Our target is the nitrogen regulatory protein P-II from Pseudomonadota, a member of a family of signalling proteins that help cells manage nitrogen metabolism. The site is a face of its beta sheet, together with an exposed edge strand and the loop that follows it.

The target sequence, which may be a single domain, is: MSIKWVIAIVPTELLEQLERKLATVHAPDLTITRVKGYGEYKNFFSSDLTSVHTKVEIFADEADVEAITNAIVEVGKSTVPGAGIVAAVPVEKLLHLHIESK

We start from this 73-residue minibinder: SEHFLVILNVDGHDIFVHAEKDGNGDLSWNVWFPDDKDYSRADMVRILRENADEFPKQGLSAADLEDIARGLQ

Structure prediction before any mutation:
């Protein structure tokens, strides 16, 4: 079984909707941080975009990656450039720090 | 169009470079920096250039990096 590091960068206003959608596919706990974006888009009437986005990170079993990434795309897809990204990156090793006590 | 992602780890922070080349080879790009630090445009350009060796690993040329750097300036 392999683990993927799923990374999504979405407009901050979509975070609540994204959290709701991810719950429907039983996504693991999210790590949420804020990022600032800078971009240039050749075929858009405004070619220079600066924005604040939210980065969401999920360490997911490979078997769940398609459902998770599809959920992210469904919420975040847009016709506007700079809407964001979703990527799934291999994790070479994942260790659990949970220590069982009696 | 073809999409490229470079992830840089700099001082414990991840910086994301997304690029797209259309059928004409025109480059559109977006970079995301941590929002808890105040990066100047010069800092951003320096960071990308200091990590230039990561770009070819993901299919972006030195010229692509310089296009992004110029747009940041």
């Amino acid at each position: 079984m392999s683990i993927k590091w799923v990374i999504a960068i979405v407009p901050t206003e979509l975070l609540e909707q994204l959290e709701r959608k991810l719950a429907t596919v039983h996504a693991p706990d999210l790590t949420i941080t804020r990022v600032k974006g800078y971009g240039e888009y050749k075929n858009f009437f405004s070619s220079d975009l600066t924005s604040v986005h939210t980065k969401v990170e999920i360490f997911a079993d490979e078997a769940d990656v398609e459902a998770i990434t599809n959920a992210i795309v469904e919420v975040g897809k847009s016709t506007v450039p700079g809407a964001g990204i979703v990527a799934a990156v291999p994790v070479e090793k994942l260790l659990h720090l949970h220590i069982e006590s009696k | 169009s073809e999409h490229f992602l470079v992830i840089l780890n700099v001082d414990g922070h991840d910086i994301f470079v997304h690029a797209e080349k259309d059928g004409n080879g025109d480059l559109s790009w977006n970079v995301w920096f941590p929002d808890d630090k105040d990066y100047s445009r010069a800092d951003m350009v320096r960071i990308l250039r200091e990590n230039a060796d990561e770009f070819p690993k993901q299919g972006l040329s030195a010229a692509d990096l310089e296009d992004i750097a110029r747009g940041l300036q």

At the outset, the binder's third strand pairs with the target's edge, making backbone hydrogen bonds to target Arg34, Lys36, Tyr38 and Glu40. Binder Phe16 and Trp32 lie against the sheet around target Ile9, and several binder side chains gather around target Tyr38. All the structures and binding effects I describe come from computation, and none from measurement. Each round modifies the best design so far, which I call the parent sequence.

We begin with F33H, on the binder's third strand. Here's the takeaway: predicted binding improves. Phe33 leans on target Tyr38, whereas histidine rests against target Lys36 and keeps the backbone hydrogen bond to it. Binder Trp32, Asp35 and Asp38 also pick up contacts with that lysine, the last a salt bridge. The gain may come from this regrouping more than from histidine itself. F33H joins the parent sequence.

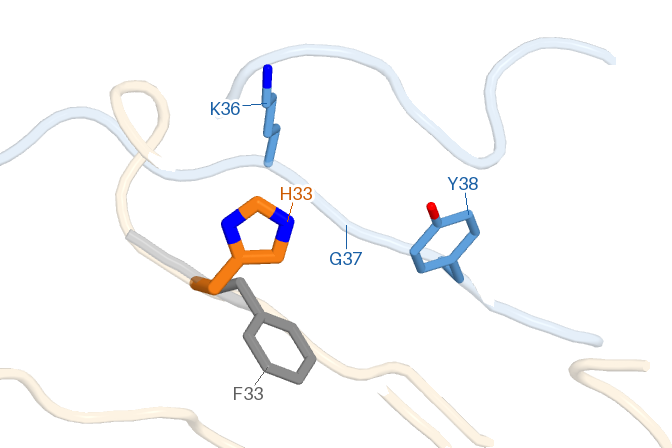
F33H beside target Lys36, Gly37 and Tyr38, with the old side chain gray, the new one orange and target residues blue. Dashes in these pictures mark polar contacts in a single prediction; a bond that most other predictions lack is treated as absent in the text.

Next we examine binding for the variant with D26M and L72D, and the result is a large predicted loss relative to the parent sequence. On the third strand, methionine still touches target Lys42 but cannot keep the aspartate's salt bridge. In the second helix, Leu72 packs against target Tyr38, and aspartate gives that up. Trading a greasy contact for a charge is plausibly costly, though either replacement could contribute. Both are dropped.

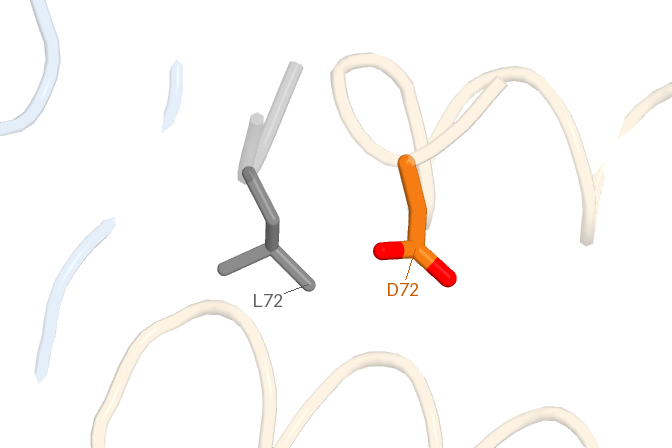
L72D, with the old binder laid onto the new pose and no target residue near enough to draw.

Where P34N and D35N are made, at the end of the third strand and in the following loop, predicted affinity falls sharply. Binder position 34 only grazes the target with either side chain. Asp35, however, has a salt bridge to target Arg34 and hydrogen bonds involving the backbone at Arg34 and Lys36, and Asn35 holds no lasting contact. Losing the charge, the proline's rigidity, or both may loosen this end. We keep neither.

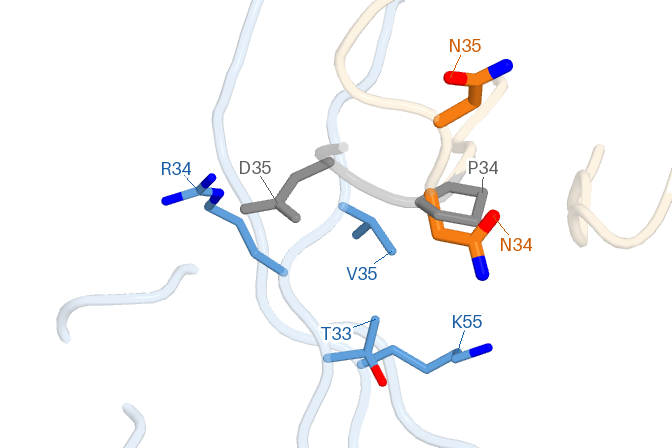
P34N and D35N near target Thr33, Arg34, Val35 and Lys55, with the old binder laid onto the new pose.

For the binder carrying D22N and R41M, association is predicted to be disfavored relative to the parent sequence. Asp22, on the second strand, merely brushes target Lys42, and asparagine loses even that. In the first helix, methionine packs on target Tyr38 as Arg41 does, but the hydrogen bond is gone. That bond may matter, although the pair prevents a clean assignment. The parent sequence stands.

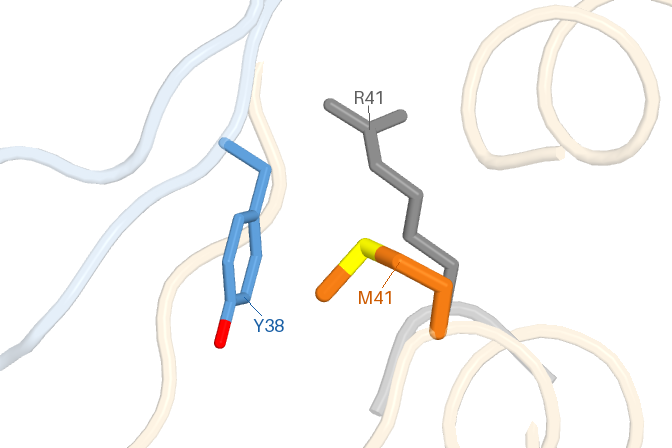
R41M beside target Tyr38.

Now the double mutant F16L and V31I: modelled target binding is enhanced. On the second strand, Phe16 touches target Ile7, Ile9 and Lys55, while the smaller leucine touches only Ile9. On the third, isoleucine keeps valine's backbone pairing with target Tyr38 but loses its packing there. Fewer contacts do not explain a gain. Perhaps these side chains fit the binder's own sheet better, but we cannot credit either alone. Both enter the parent sequence.

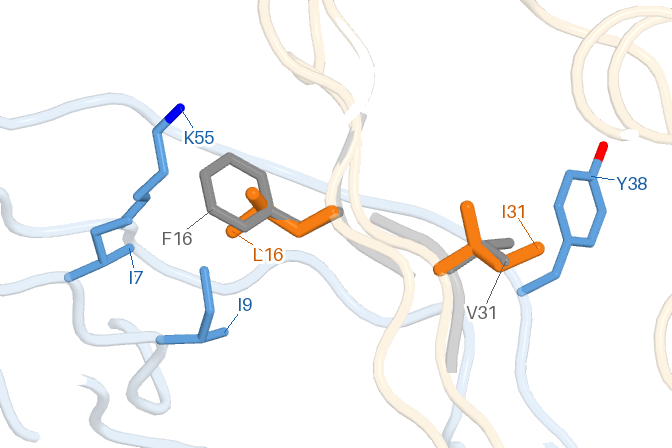
F16L and V31I with target Ile7, Ile9, Tyr38 and Lys55.

Under H33F and Q58E, predicted affinity holds steady. The restored phenylalanine keeps the contacts with target Lys36 and also reaches Gly37 and Tyr38. Binder position 58, in the first helix, stays clear of the target as either glutamine or glutamate. The extra packing brings no evident benefit, and neither replacement is adopted.

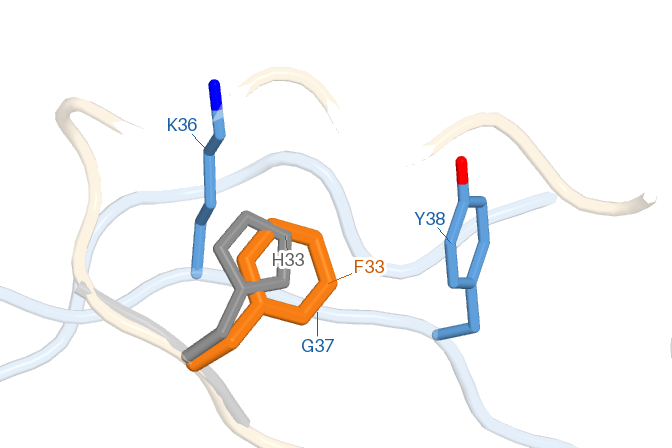
H33F against target Lys36, Gly37 and Tyr38.

What about H33F alone? The takeaway is that computed binding stays about level. Phenylalanine again spans target Lys36 through Tyr38, with the backbone pairing intact. So histidine's earlier advantage seems to depend on its surroundings: with Leu16 and Ile31 in the binder, either ring serves. His33 remains.

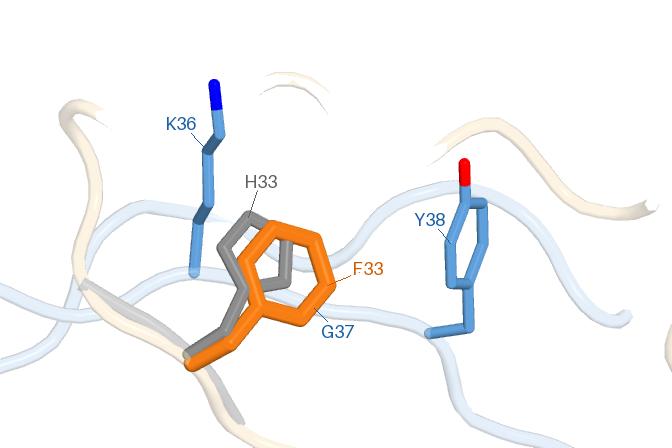
The single replacement H33F with target Lys36, Gly37 and Tyr38.

We turn to D14L, on the second strand, and the prediction is parity with the parent sequence. Asp14 sits near the like charge of target Glu57. Leucine removes that pairing and packs on target Trp5, which sounds attractive on both counts. The contacts do not explain why nothing is gained, and Asp14 stays.

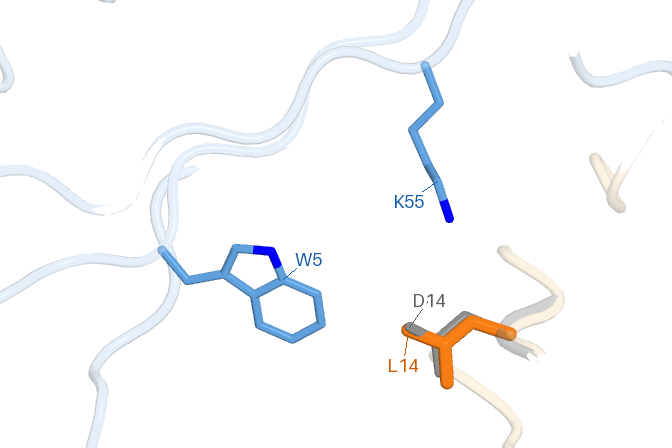
D14L near target Trp5 and Lys55.

With P34Y and D35T, the binder's predicted affinity slips. Tyrosine reaches further than proline, packing on target Thr33, Val35 and Lys55 and hydrogen bonding to the lysine. Threonine preserves the backbone bonds of Asp35 but loses the salt bridge to target Arg34. The new contacts apparently fail to repay the loss of the charge, the proline or both, so we set the pair aside.

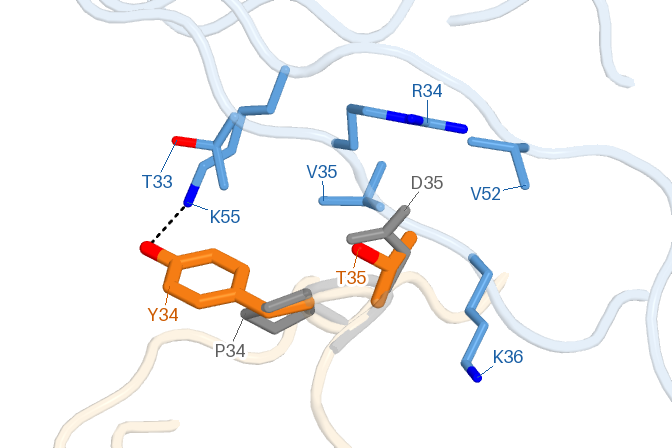
P34Y and D35T among target Thr33, Arg34, Val35, Lys36, Val52 and Lys55.

For the binder carrying L16R, association is predicted to be strongly disfavored. Leu16 rests on target Ile9, and with arginine there the complex has no reliable modelled arrangement. We therefore have no new contacts to read, but a long positive side chain probably suits neither this hydrophobic patch nor the nearby target Lys55. Leucine is retained.

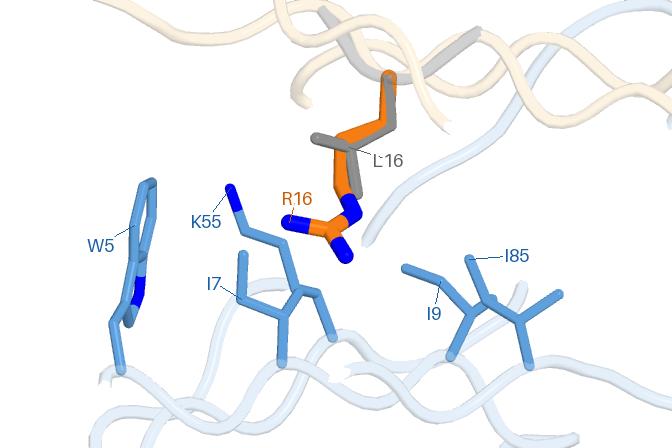
L16R laid onto the earlier design's pose, near target Trp5, Ile7, Ile9, Lys55 and Ile85.

Mutant M44I, in the first helix, leaves modelled binding essentially preserved. Met44 has no persistent target contact in the parent sequence, while isoleucine touches target Tyr38. Binder Arg41 and Leu72 already pack on that ring, so another neighbor may add little. We stay with methionine.

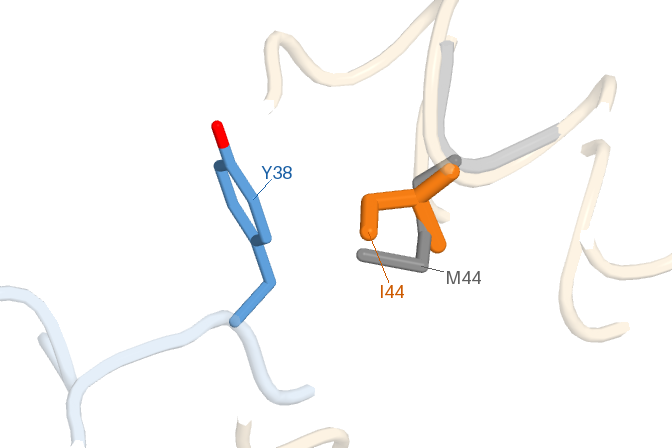
M44I next to target Tyr38.

Under L16Y and P34W, predicted affinity goes down steeply. Tyrosine extends leucine's contact with target Ile9 to Ile7 and Lys55, with a hydrogen bond to the latter, and tryptophan packs on target Thr33, which proline only skims. Meanwhile binder Tyr39 and Arg41 lose their hydrogen bonds to target Tyr38. The added bulk may shift the binder's seating, though we cannot say which ring is responsible. Neither is kept.

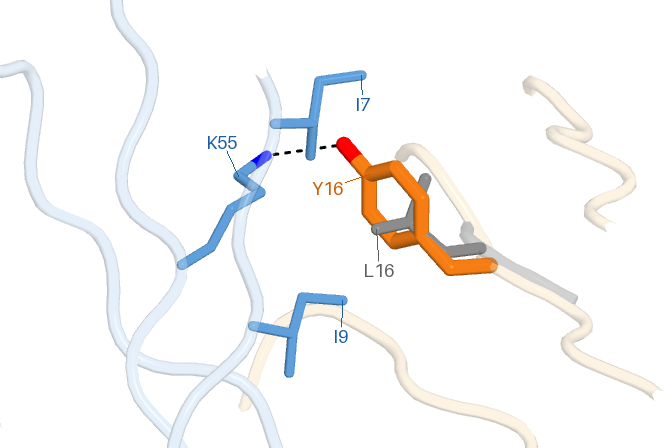
L16Y with target Ile7, Ile9 and Lys55.

Here's the takeaway for Y39Q, in the loop after the third strand: predicted binding deteriorates. Glutamine retains the backbone hydrogen bond with target Tyr38, but neighboring binder Asp38 loses its salt bridge to target Lys36. I would infer that the tyrosine helps shape the loop so that this aspartate can reach its partner. Tyr39 stays.

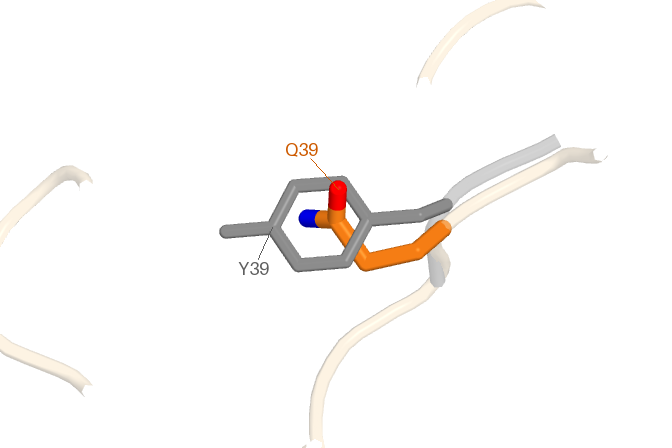
Y39Q, with no target residue close enough to be drawn.

Testing K37I with Y39D, in that same loop, gives a large predicted loss against the parent sequence. Binder Lys37 scarcely meets the target, and isoleucine makes no stable contact. Asp39 forms a salt bridge to target Lys36, but binder Asp38 loses its own, and hydrogen bonds from binder positions 35, 39 and 41 disappear. This again suggests a disturbed loop, possibly worsened by the isoleucine. Both are discarded.

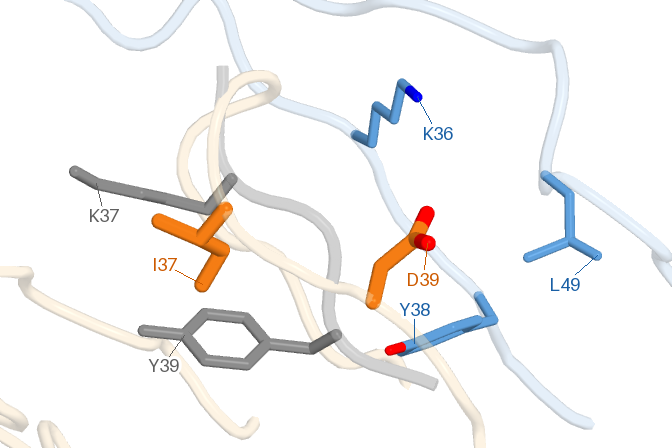
K37I and Y39D near target Lys36, Tyr38 and Leu49.

Where D14Y and W29R are made, computed affinity plunges. No dependable pose emerges, so we can only consider what is removed. Asp14 offers just its unfavorable proximity to target Glu57, but Trp29, on the third strand, lies along target Tyr38, Gly39 and Glu40 and hydrogen bonds to the glutamate. The tryptophan is the likelier loss, though it is not isolated here. The parent sequence is unchanged.

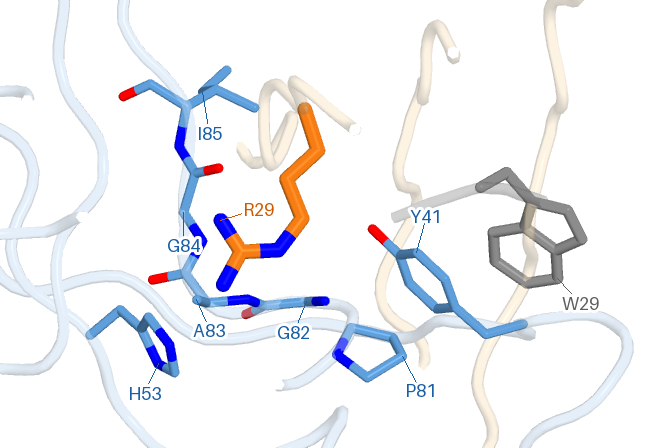
W29R laid onto the earlier design's pose, near target Tyr41, His53 and Pro81 through Ile85.

For the binder carrying D35E, predicted association is on par with the parent sequence. The longer glutamate keeps the salt bridge to target Arg34 and the backbone hydrogen bonds, exchanging packing on target Lys36 for Val52. Given the neutral replacements we saw here, this is consistent with charge mattering more than length. Asp35 is kept.

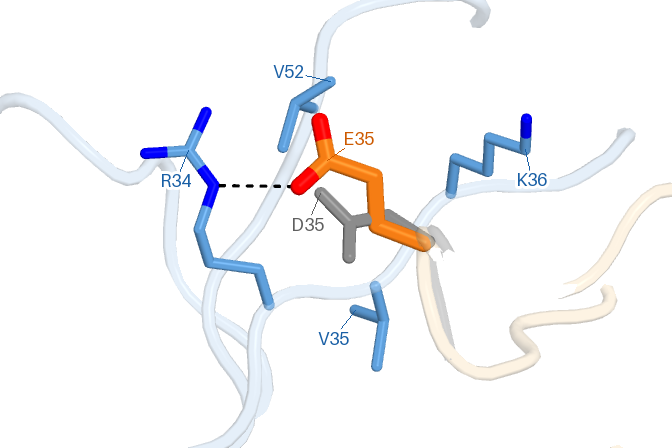
D35E with target Arg34, Val35, Lys36 and Val52.

With mutant E20D, on the second strand, modelled binding is maintained. Neither acid makes a sustained target contact, so shortening the side chain while keeping its charge presumably changes little. We keep Glu20.

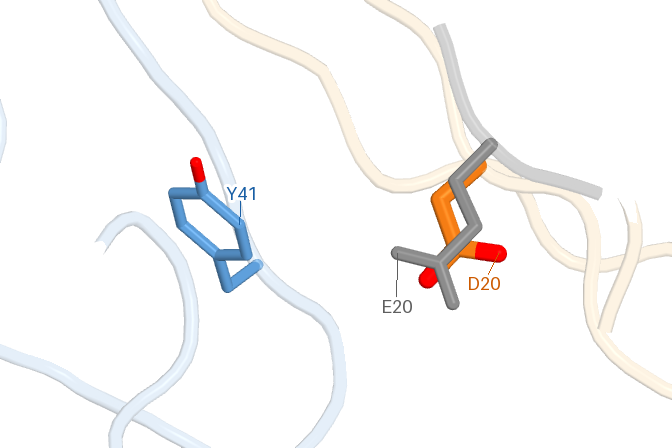
E20D in the vicinity of target Tyr41.

Under D26N, predicted affinity holds steady. Aspartate and asparagine both pack on target Lys42, and in this parent sequence Asp26 has no salt bridge to lose. Its charge thus looks dispensable here, which hints that L72D drove the earlier loss alongside D26M, although methionine is never tried alone. Asp26 remains.

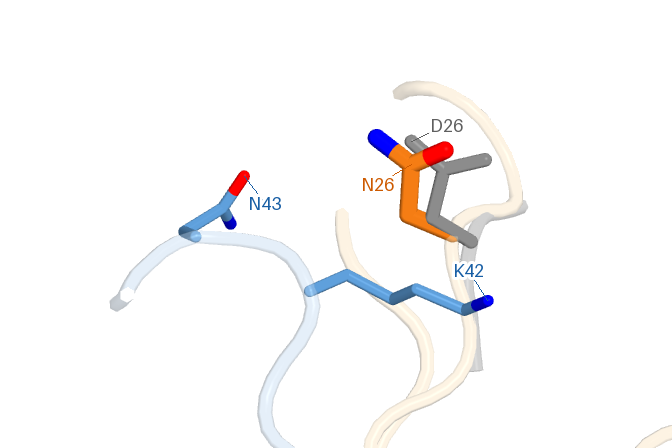
D26N beside target Lys42 and Asn43.

For S28I with W29R, both on the third strand, the takeaway is that predicted binding deteriorates badly. Isoleucine still touches target Tyr41 but lacks serine's hydrogen bond to the backbone of target Lys42. Arginine gains a salt bridge to target Glu40, yet tryptophan's packing and backbone pairing vanish, and binder Asn30 lets go of Tyr41. One charge pair seems unable to hold this end together. Neither replacement is carried forward.

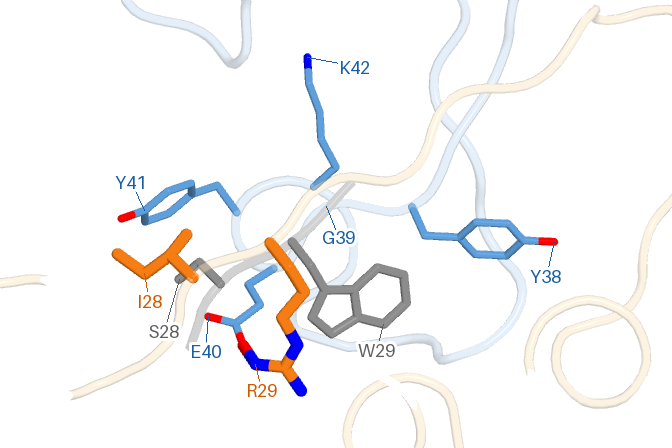
S28I and W29R along target Tyr38, Gly39, Glu40, Tyr41 and Lys42.

The best design overall therefore carries F16L, V31I and F33H. It is predicted to bind far better than the starting design, with a confidently modelled interface.

Its sequence is: SEHFLVILNVDGHDILVHAEKDGNGDLSWNIWHPDDKDYSRADMVRILRENADEFPKQGLSAADLEDIARGLQ

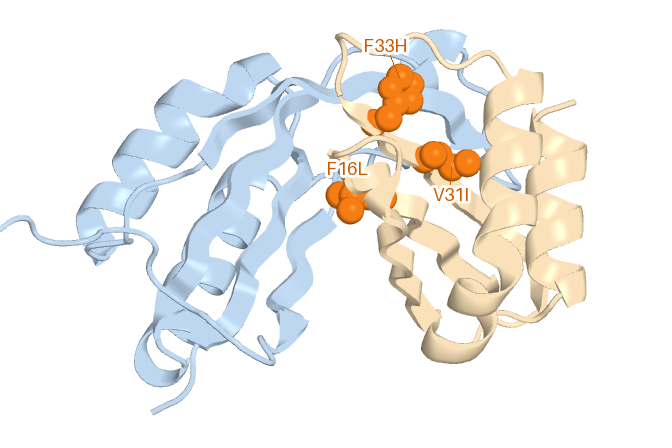
The whole final complex, target pale blue and binder pale orange, with side chains that differ from the start as orange spheres.

So what does this target want? The predictions favor a binder strand paired with its exposed edge through binder positions 29, 31, 33 and 35. They favor tryptophan at 29, either histidine or phenylalanine at 33, and an acid at 35 facing target Arg34. Over the sheet, they favor a hydrophobic side chain at binder position 16, with leucine doing best in combination with Ile31. Binder Trp32 also covers that patch, though it is never varied.

Around the strand, the preferred designs keep binder Tyr39, apparently supporting the salt bridge from binder Asp38 to target Lys36. They also keep Ser28, Pro34, Arg41 and Leu72, although evidence for these comes only from paired replacements. Binder positions 14, 20, 26 and 44 each tolerate a substitution without predicted gain.

The predictions argue against arginine at binder position 16 or 29, against replacing Tyr39 with glutamine or aspartate, and against combinations that remove both Pro34 and the acid at 35. Above all, they favor preserving the strand pairing and the loop's polar network over adding contacts for their own sake.